# Tuning an antibody against a HigB toxin, swap by swap

The target was a HigB family toxin from a type II toxin-antitoxin system of Pseudanabaena.

Target sequence: MNIIFSRKLENFYANHPKSKNLLRSWSKRIQNISPKHFVELREFFQQADQVGELTVFNIGSNYRLIAQIDYESQKIIIREVLPHKEYERSKWKKQ

Starting antibody Fv, with its heavy chain (HC) and light chain (LC) each numbered sequentially: VH: EVQLVESGGGLVQPGGSLRLSCAASGYTIDDYFMNWVRQAPGKGLEWVGMIHEFFEYLRYNQKFKDRFTISVDKSKNTLYLQMNSLRAEDTAVYYCARDIEGGDGTALAYWGQGTLVTVSS VL: DIQMTQSPSSLSASVGDRVTITCRASKTVLSFLAWYQQKPGKAPKLLIYSASSLQSGVPSRFSGSGSGTDFTLTISSLQPEDFATYYCQQLFDPPLTFGQGTKVEIK

The two are predicted to dock like this:
Amino acid sequence: MNIIFSRKLENFYANHPKSKNLLRSWSKRIQNISPKHFVELREFFQQADQVGELTVFNIGSNYRLIAQIDYESQKIIIREVLPHKEYERSKWKKQ
Amino acid sequence: EVQLVESGGGLVQPGGSLRLSCAASGYTIDDYFMNWVRQAPGKGLEWVGMIHEFFEYLRYNQKFKDRFTISVDKSKNTLYLQMNSLRAEDTAVYYCARDIEGGDGTALAYWGQGTLVTVSS
Amino acid sequence: DIQMTQSPSSLSASVGDRVTITCRASKTVLSFLAWYQQKPGKAPKLLIYSASSLQSGVPSRFSGSGSGTDFTLTISSLQPEDFATYYCQQLFDPPLTFGQGTKVEIK
């Protein structure tokens, strides 16, 4: 899939250095797959969750990446990266 | 301070090769998107390609993909553009540019002064 | 590839004029659009990013608006230093294409 990076990604791992290699591993995996829908995506990311039109990835145990995926165009837009504690307190589930 | 300095431009014959360099200072080059943009004399801006070395993310304008190669040497904090099979229409000023820091979008916030490549027929 | 079309290709204006330049994308680019200023013999300078955000150090007379396919750069009161060529660029989908440019000349 083609990743549309956000400046928030670079800012996040600058402030959370332990996430940097985890995000790199996530990026490499995304770049090497072409799932046609969420069910196929879950074959590669078993803990991925679909929340409305957004997809939530686990980045290790402590971080979450929120993306918008267009399966037809094979684009993935990074919307937010945050600590899992902040994700659990957030309003992301209603967007 | 972010600074970008291009070098390696010059006169080359059609069919020849040239490697452009972009020496970066004030930041770690592999942590940001680095871009090559060119401008033919009296013409507009044309995007050549981009690399994020750390994420191994590399994209080309497809018209250049078979002839141009973008790379980073992180030990020298330097971006490269290898140009092969040069043509007269490749005559341009070549800029390197780094993406913006912060915000929700992408943009080319830092530019070098450019290096001129002349391909004479 | 997403085509970026600027309008007009050139314009003549006087100091103090309000200048509006438009940029249209052939497909939606959401808000991933930037505006640049370029003077002869110089590198481009970023003015606006994310369609409407003003880059640090850029005068407040510059503003950007729009989303999706239709975008506008506005100079509220043209100054002598604003005579230049202006480019839009989409940063949504590679190749990250530029518009053809708009030359702003003194009347």
């Amino acid at each position: 899939m083609n990743i549309i990076f956000s400046r928030k990604l670079e800012n996040f791992y600058a402030n959370h250095p332990k996430s940097k290699n985890l995000l790199r591993s996530w990026s490499k995996r995304i770049q090497n797959i072409s799932p046609k829908h969420f069910v196929e995506l879950r074959e590669f990311f078993q803990q991925a969750d679909q929340v409305g039109e957004l997809t939530v990835f686990n980045i290790g145990s402590n971080y979450r990446l929120i993306a918008q995926i267009d399966y037809e165009s094979q684009k993935i837009i990074i919307r937010e990266v945050l600590p899992h504690k902040e994700y659990e307190r957030s309003k992301w589930k209603k967007q | 301070e972010v600074q970008l300095v291009e070098s390696g431009g010059g006169l080359v014959q059609p069919g020849g090769s040239l490697r452009l360099s972009c020496a970066a200072s004030g930041y770690t080059i592999d942590d940001y998107f680095m871009n090559w943009v060119r401008q033919a004399p009296g013409k507009g801006l044309e995007w050549v390609g981009m690399i994020h070395e750390f994420f191994e993310y590399l994209r080309y304008n497809q018209k250049f993909k078979d002839r141009f190669t973008i790379s980073v040497d992180k030990s020298k904090n330097t971006l490269y553009l290898q140009m092969n099979s040069l043509r007269a229409e490749d005559t341009a000023v070549y800029y390197c540019a780094r993406d913006i820091e912060g915000g929700d979008g992408t943009a080319l916030a830092y530019w070098g002064q450019g290096t001129l490549v002349t391909v004479s027929s | 590839d997403i085509q970026m079309t600027q309008s007009p290709s050139s314009l003549s204006a006087s100091v103090g004029d309000r200048v509006t330049i438009t940029c249209r994308a052939s497909k939606t680019v959401l808000s991933f659009l930037a505006w640049y200023q370029q003077k002869p013999g110089k590198a481009p300078k970023l003015l606006i990013y994310s369609a409407s955000s003003l880059q640090s150090g850029v005068p407040s007379r510059f503003s950007g608006s729009g989303s999706g396919t239709d975008f506008t750069l506005t100079i509220s009161s043209l100054q002598p230093e604003d005579f230049a060529t202006y480019y839009c660029q989409q940063l949504f989908d590679p190749p990250l294409t530029f518009g053809q440019g708009t030359k702003v000349e003194i009347k």

All of the structures and binding outcomes below were predicted by computer, and none was measured.

## 1. HC E101L

The HC E101L variant seemed, in the prediction, to bind the target about as strongly as the starting design. This CDR-H3 glutamate had no stable contact, and leucine only grazed target R7. Nearby, HC D104 gained packing against target K8, to little effect. The starting design remained the current lead.

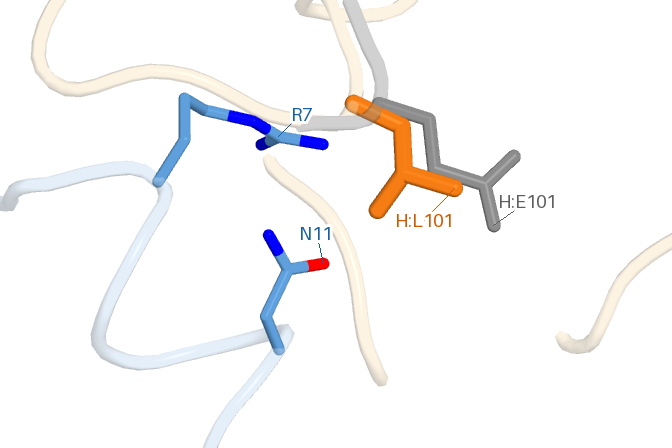
HC E101L near target R7 and N11, with the old side chain in gray, the new one in orange and target residues in blue. Throughout, dashed lines are the polar contacts of just the one model drawn; the description keeps to bonds found in a majority of the models.

## 2. HC F54G

The sequence containing HC F54G was predicted to bind far more loosely than the current lead. In CDR-H2, the phenylalanine had rested against target K20 and R24 and made a backbone hydrogen bond with R24. Lysine and arginine have long hydrocarbon stems that can support a ring, so glycine probably gave up useful packing and loosened the loop. The variant had no reliable pose to confirm this, and it was dropped.

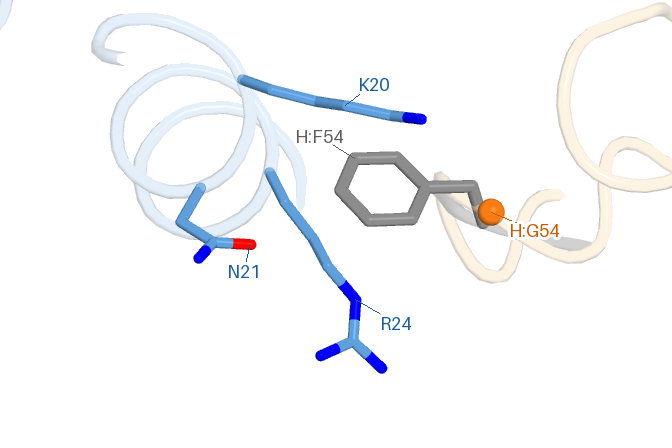
HC F54G laid onto the earlier design's pose, with target K20, N21 and R24.

## 3. HC F54Q and HC E56L

Introducing HC F54Q with HC E56L gave much looser predicted binding. Besides losing the ring at HC 54, this variant lost a glutamate that had formed salt bridges with target R24 and K28, something leucine cannot do. Either loss could have mattered, and the modelled complex was too uncertain to show new contacts. Neither swap was kept.

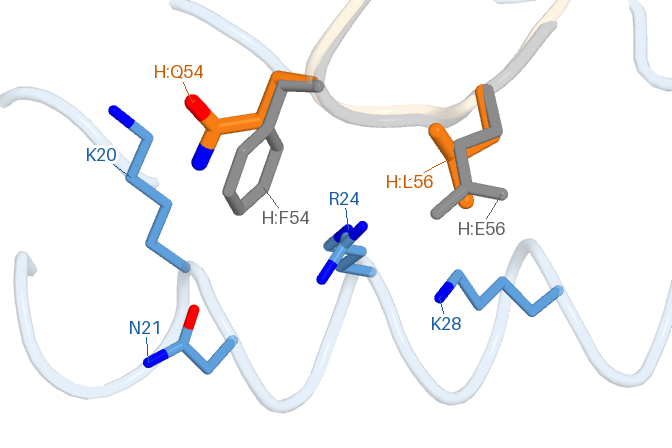
HC F54Q and HC E56L laid onto the earlier design's pose, with target K20, N21, R24 and K28.

## 4. HC Y57R and LC L30I

All told, the variant with HC Y57R and LC L30I was predicted to bind more weakly and was set aside. The CDR-H2 tyrosine had hydrogen-bonded to the backbone of target I3 and packed against target F5 and Q31, whereas the CDR-L1 leucine merely brushed target I77. That made the tyrosine the likelier loss, though the swaps were not separated and no trustworthy pose emerged.

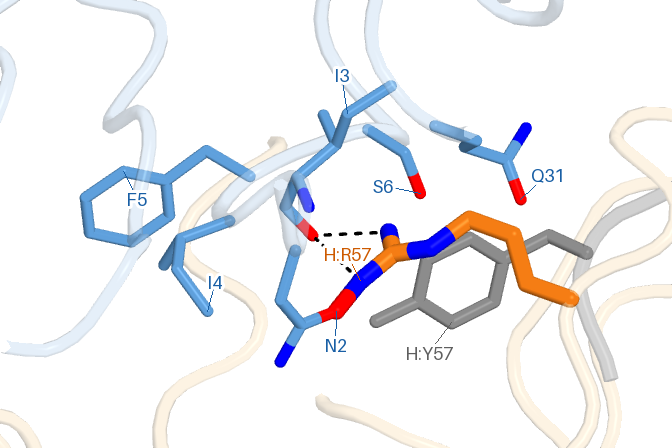
HC Y57R beside target N2, I3, I4, F5, S6 and Q31.

## 5. HC F54W and LC D93L

According to the structural model, HC F54W with LC D93L sharply decreased binding, so the current lead stayed. Tryptophan kept HC 54 aromatic but may have been too bulky beside target K20 and R24. In CDR-L3, leucine removed the charge that had paired with target K75. With the antibody's placement unclear, neither swap could be singled out.

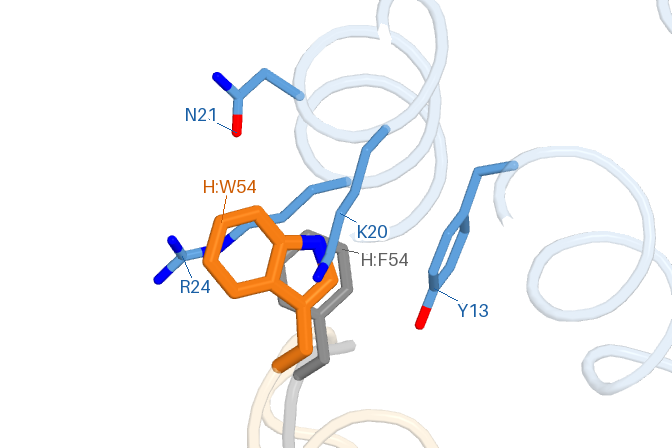
HC F54W beside target Y13, K20, N21 and R24.

## 6. HC Y57N

Here HC Y57N was examined, and predicted binding was greatly diminished. Asparagine can form hydrogen bonds, but it is much shorter than tyrosine and has no ring. It probably could not both reach the backbone of target I3 and cover target F5 and Q31, although no dependable pose was available to check. The tyrosine stayed.

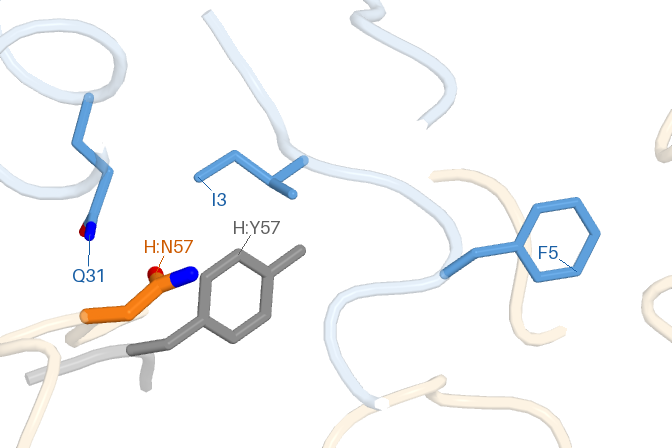
HC Y57N beside target I3, F5 and Q31.

## 7. HC H52R and HC F54N

The variant with HC H52R and HC F54N appeared in the model to bind far less strongly than the current lead. The CDR-H2 histidine had only skimmed target E10 and Y13. Arginine could in principle pair with that glutamate, but the complex was too poorly defined to show it. Losing the HC 54 ring was again a plausible cause, and both swaps were discarded.

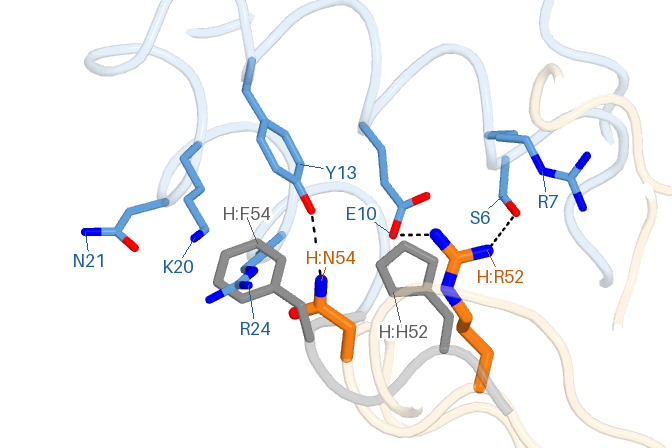
HC H52R and HC F54N with target S6, R7, E10, Y13, K20, N21 and R24.

## 8. HC G102W and LC D93Q

The sequence containing HC G102W and LC D93Q was computed to bind much more loosely and was not kept. The CDR-H3 glycine had lain just within reach of target R7 and N11, where tryptophan may not have fitted. Glutamine at LC 93 was polar but lacked the charge for a salt bridge with target K75. No clear pose distinguished these explanations.

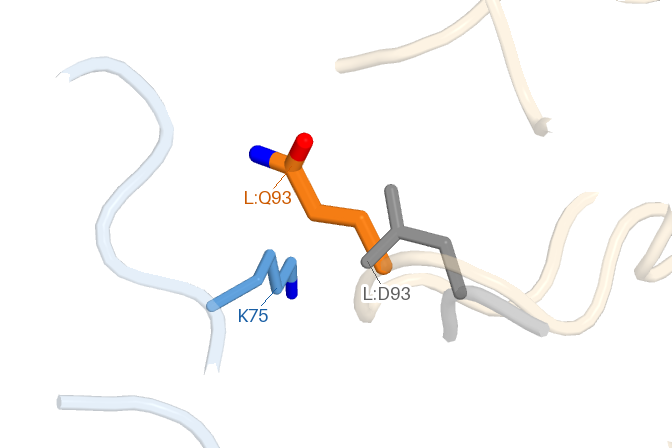
LC D93Q beside target K75.

## 9. HC D31G

With HC D31G introduced, predicted binding held about steady. The CDR-H1 aspartate had formed a salt bridge with target K20, while glycine made only glancing contact with target R7, E10 and Y13. The bridge from HC D99 to target R7 also vanished, and LC F32 gained packing against target I77. Either those bridges contributed little or the new packing offset their loss. The current lead was unchanged.

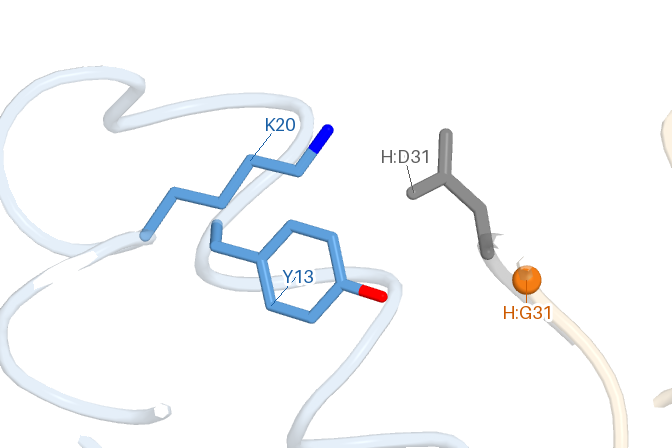
HC D31G beside target Y13 and K20.

## 10. HC Y32K and HC D99H

Overall, the variant with HC Y32K and HC D99H was predicted to bind more strongly, and it became the current lead. The CDR-H1 tyrosine had no lasting contact, whereas lysine reached target E10 and formed a salt bridge. In CDR-H3, histidine gave up the aspartate's packing and salt bridge with target R7, leaving only a light touch. The bridge gained may have been worth more than the one lost, but neither swap was tried alone.

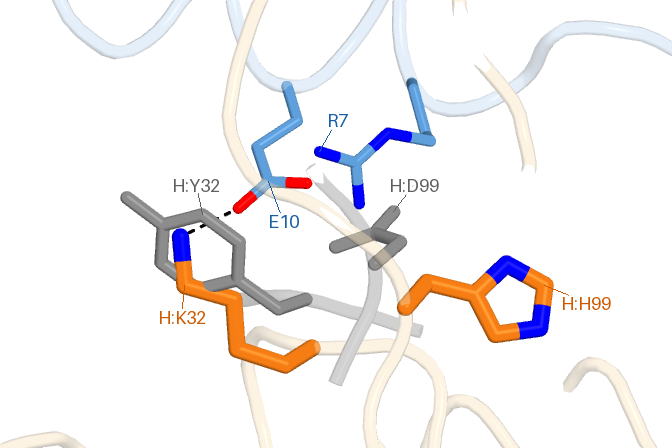
HC Y32K and HC D99H with target R7 and E10.

## 11. HC G103M and LC P94E

In the structural model, HC G103M with LC P94E greatly increased binding. The CDR-L3 proline had made no consistent contact, while glutamate joined LC D93 as a second acidic partner for target K75. LC F92 also gained a backbone hydrogen bond with that lysine, and LC F32 settled against target I77.

In CDR-H3, methionine traded glycine's backbone hydrogen bond with target N11 for faint contact with target S6 and R7. The new contacts clustered on the light chain, but the gain could only be assigned to the pair. Both swaps entered the current lead.

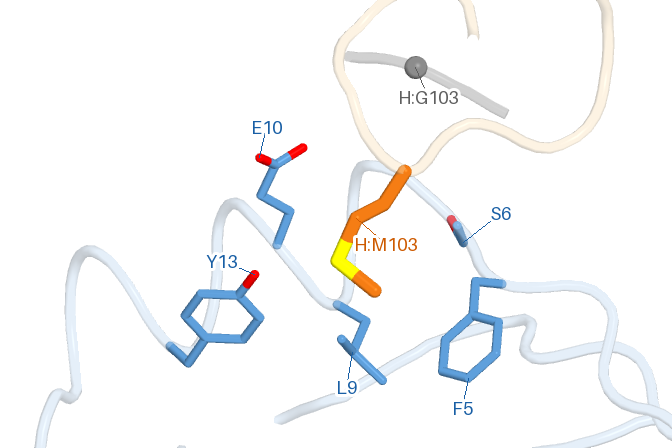
HC G103M with target F5, S6, L9, E10 and Y13, the old binder laid onto the new pose.

## 12. HC M103D

When HC M103D was examined, predicted binding was greatly diminished. Methionine had only brushed target S6 and R7. Aspartate hydrogen-bonded to target N11, and HC I100 and HC G102 gained backbone hydrogen bonds with target R7.

Against that, packing was lost between HC D31 and target Y13 and between HC E101 and target R7, as was the hydrogen bond between LC F92 and target K75. The new bonds may have come at the expense of the wider fit. Methionine was retained.

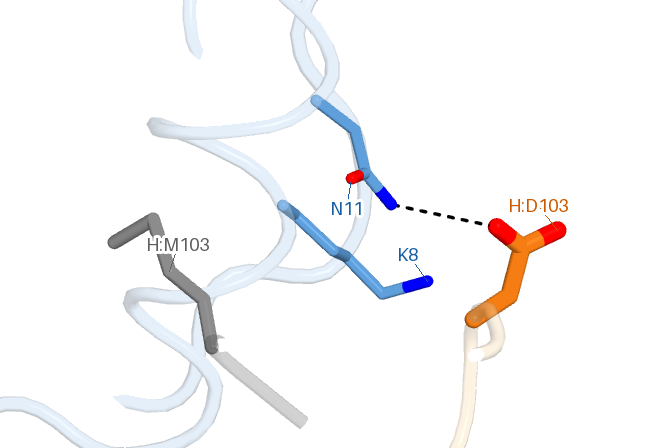
HC M103D with target K8 and N11, the old binder laid onto the new pose.

## 13. HC F54G and LC F92W

The variant with HC F54G and LC F92W seemed, by prediction, to bind far less strongly than the current lead and was dropped. LC F92 had lain against target I4 and K75, and the lack of a credible pose left tryptophan's contacts unknown. Stripping the HC 54 ring from target K20 and R24 had already been very costly in variant 2, so that swap alone could have explained the result.

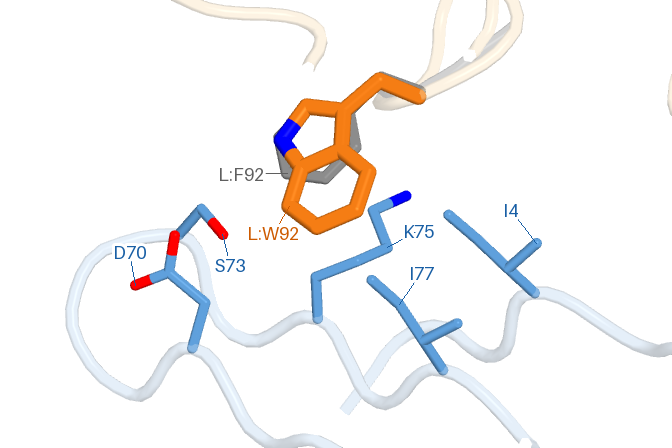
LC F92W laid onto the earlier design's pose, with target I4, D70, S73, K75 and I77.

## 14. HC E101L

The sequence containing HC E101L was predicted to bind more tightly and became the current lead. By now the glutamate packed against target R7 alone, whereas leucine spread across target F5, S6, R7 and E10. It also removed a negative charge near target E10. The same swap had made no real difference in variant 1, suggesting that the intervening swaps had brought this part of CDR-H3 into closer contact.

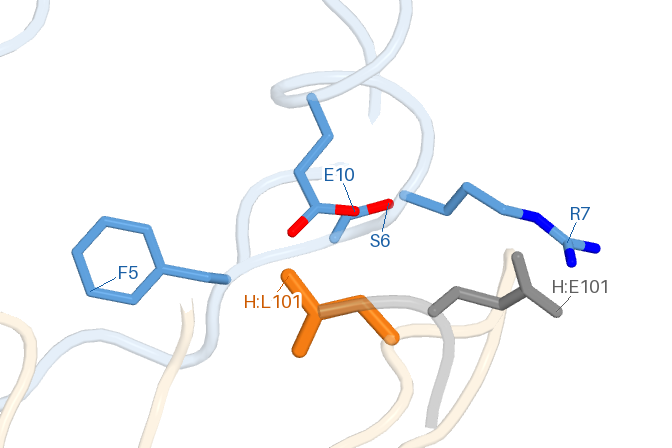
HC E101L with target F5, S6, R7 and E10, the old binder laid onto the new pose.

## 15. HC M103D and LC F92W

Introducing HC M103D with LC F92W left predicted binding about steady, and neither was adopted. Methionine in the current lead packed against target R7 and K8, while aspartate only grazed those residues and target S6. Tryptophan kept the backbone hydrogen bond and packing with target K75 but leaned on target I77 instead of I4, and LC F32 lost its own packing on I77.

HC M103D had been very costly in variant 12. Tryptophan may have compensated, or HC L101 may have made the loop more tolerant; the contacts did not settle it.

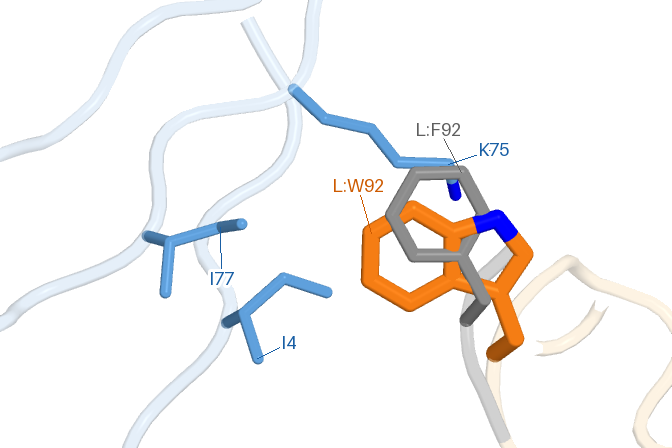
LC F92W beside target I4, K75 and I77.

## 16. HC L101N

On balance, the HC L101N variant was predicted to bind much like the current lead, which stayed in place. Of leucine's four target partners, asparagine kept only R7. HC M103 shifted from target R7 and K8 onto target F5, and HC G102 lost its backbone-to-backbone hydrogen bond with target R7. A hydrophobic side chain therefore seemed optional at HC 101, perhaps because methionine filled in or because being uncharged mattered more.

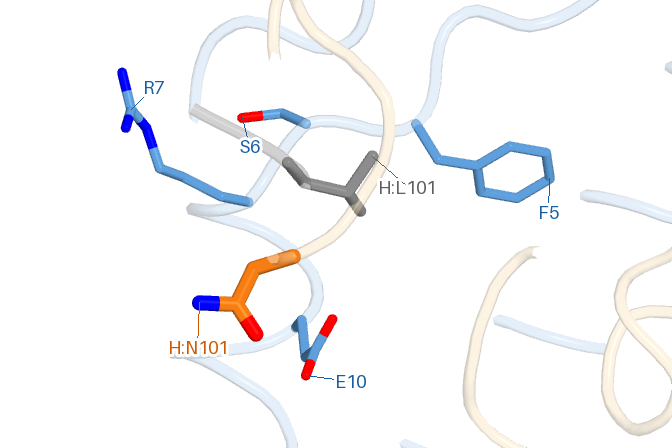
HC L101N beside target F5, S6, R7 and E10.

## 17. HC Y57A

According to the model, HC Y57A greatly decreased binding, so it was not kept. Tyrosine had hydrogen-bonded to the backbone of target I3 and packed against target I3, F5 and Q31, while alanine scarcely reached Q31. Packing was also lost between HC E56 and target K28 and between LC F32 and target I77. The tyrosine apparently helped seat the antibody well beyond its own contacts.

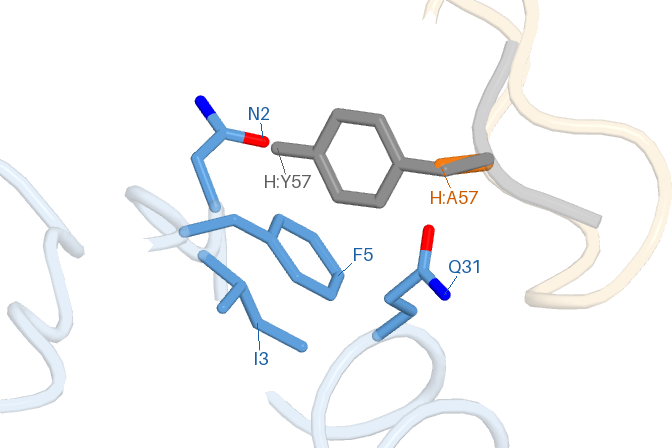
HC Y57A beside target N2, I3, F5 and Q31.

## 18. HC F33I and HC L101E

Here HC F33I and HC L101E were examined together, and predicted binding was diminished. In CDR-H1, isoleucine still packed against target F5, as phenylalanine had. Glutamate kept leucine's contacts with target F5 and S6 but put a negative charge near target E10, as HC D31 now did too. HC G102 lost its backbone hydrogen bond with target R7, and HC M103 lost its packing there.

Repulsion was a plausible cause, consistent with variants 14 and 16, though losing the HC 33 ring may have contributed. Neither swap was kept.

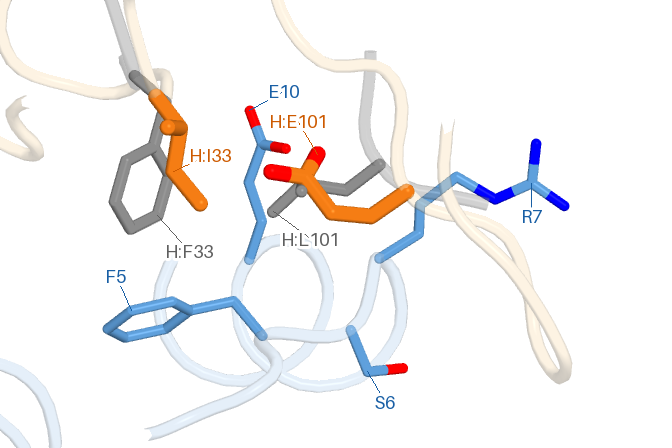
HC F33I and HC L101E with target F5, S6, R7 and E10.

## The best design

Variant 14 was the best overall, carrying HC Y32K, HC D99H, HC E101L, HC G103M and LC P94E. It was predicted to bind far more strongly than the starting design, with a confidently modelled interface.

Its sequence: VH: EVQLVESGGGLVQPGGSLRLSCAASGYTIDDKFMNWVRQAPGKGLEWVGMIHEFFEYLRYNQKFKDRFTISVDKSKNTLYLQMNSLRAEDTAVYYCARHILGMDGTALAYWGQGTLVTVSS VL: DIQMTQSPSSLSASVGDRVTITCRASKTVLSFLAWYQQKPGKAPKLLIYSASSLQSGVPSRFSGSGSGTDFTLTISSLQPEDFATYYCQQLFDEPLTFGQGTKVEIK

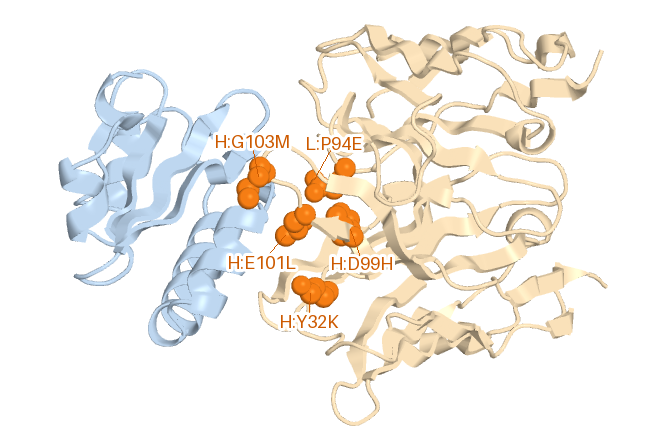
The whole final complex, with the target in pale blue, the binder in pale orange and side chains that differ from the start as orange spheres.

## What this target wants from a binder

Above all, the predictions favored keeping the aromatic residues of CDR-H2. HC Y57 supplied a ring for target F5 and Q31 and a hydrogen bond to the backbone of target I3, while HC F54 covered target K20 and R24. Every variant that replaced either fared worse, although only glycine was tried alone at HC 54. HC F55, which lay across target F5, L9, Y13, L23 and R24, looked central but was never varied.

Around those rings, the favored designs matched the target's charges: lysine at HC 32 for target E10, glutamate at HC 56 for target R24 and K28, and acids at LC 93 and LC 94 for target K75. That evidence came from paired swaps, and not every salt bridge was needed, since those from HC D31 and HC D99 could be lost without a net predicted cost.

In CDR-H3, once the other swaps were in place, the predictions favored an uncharged residue at HC 101, with leucine and asparagine about equal. Methionine was the safer choice at HC 103, where aspartate was costly in one setting and tolerated in another. The changes to avoid were trading the CDR-H2 rings for small or polar side chains and, more tentatively, bringing an acid close to target E10 or removing one from beside target K75.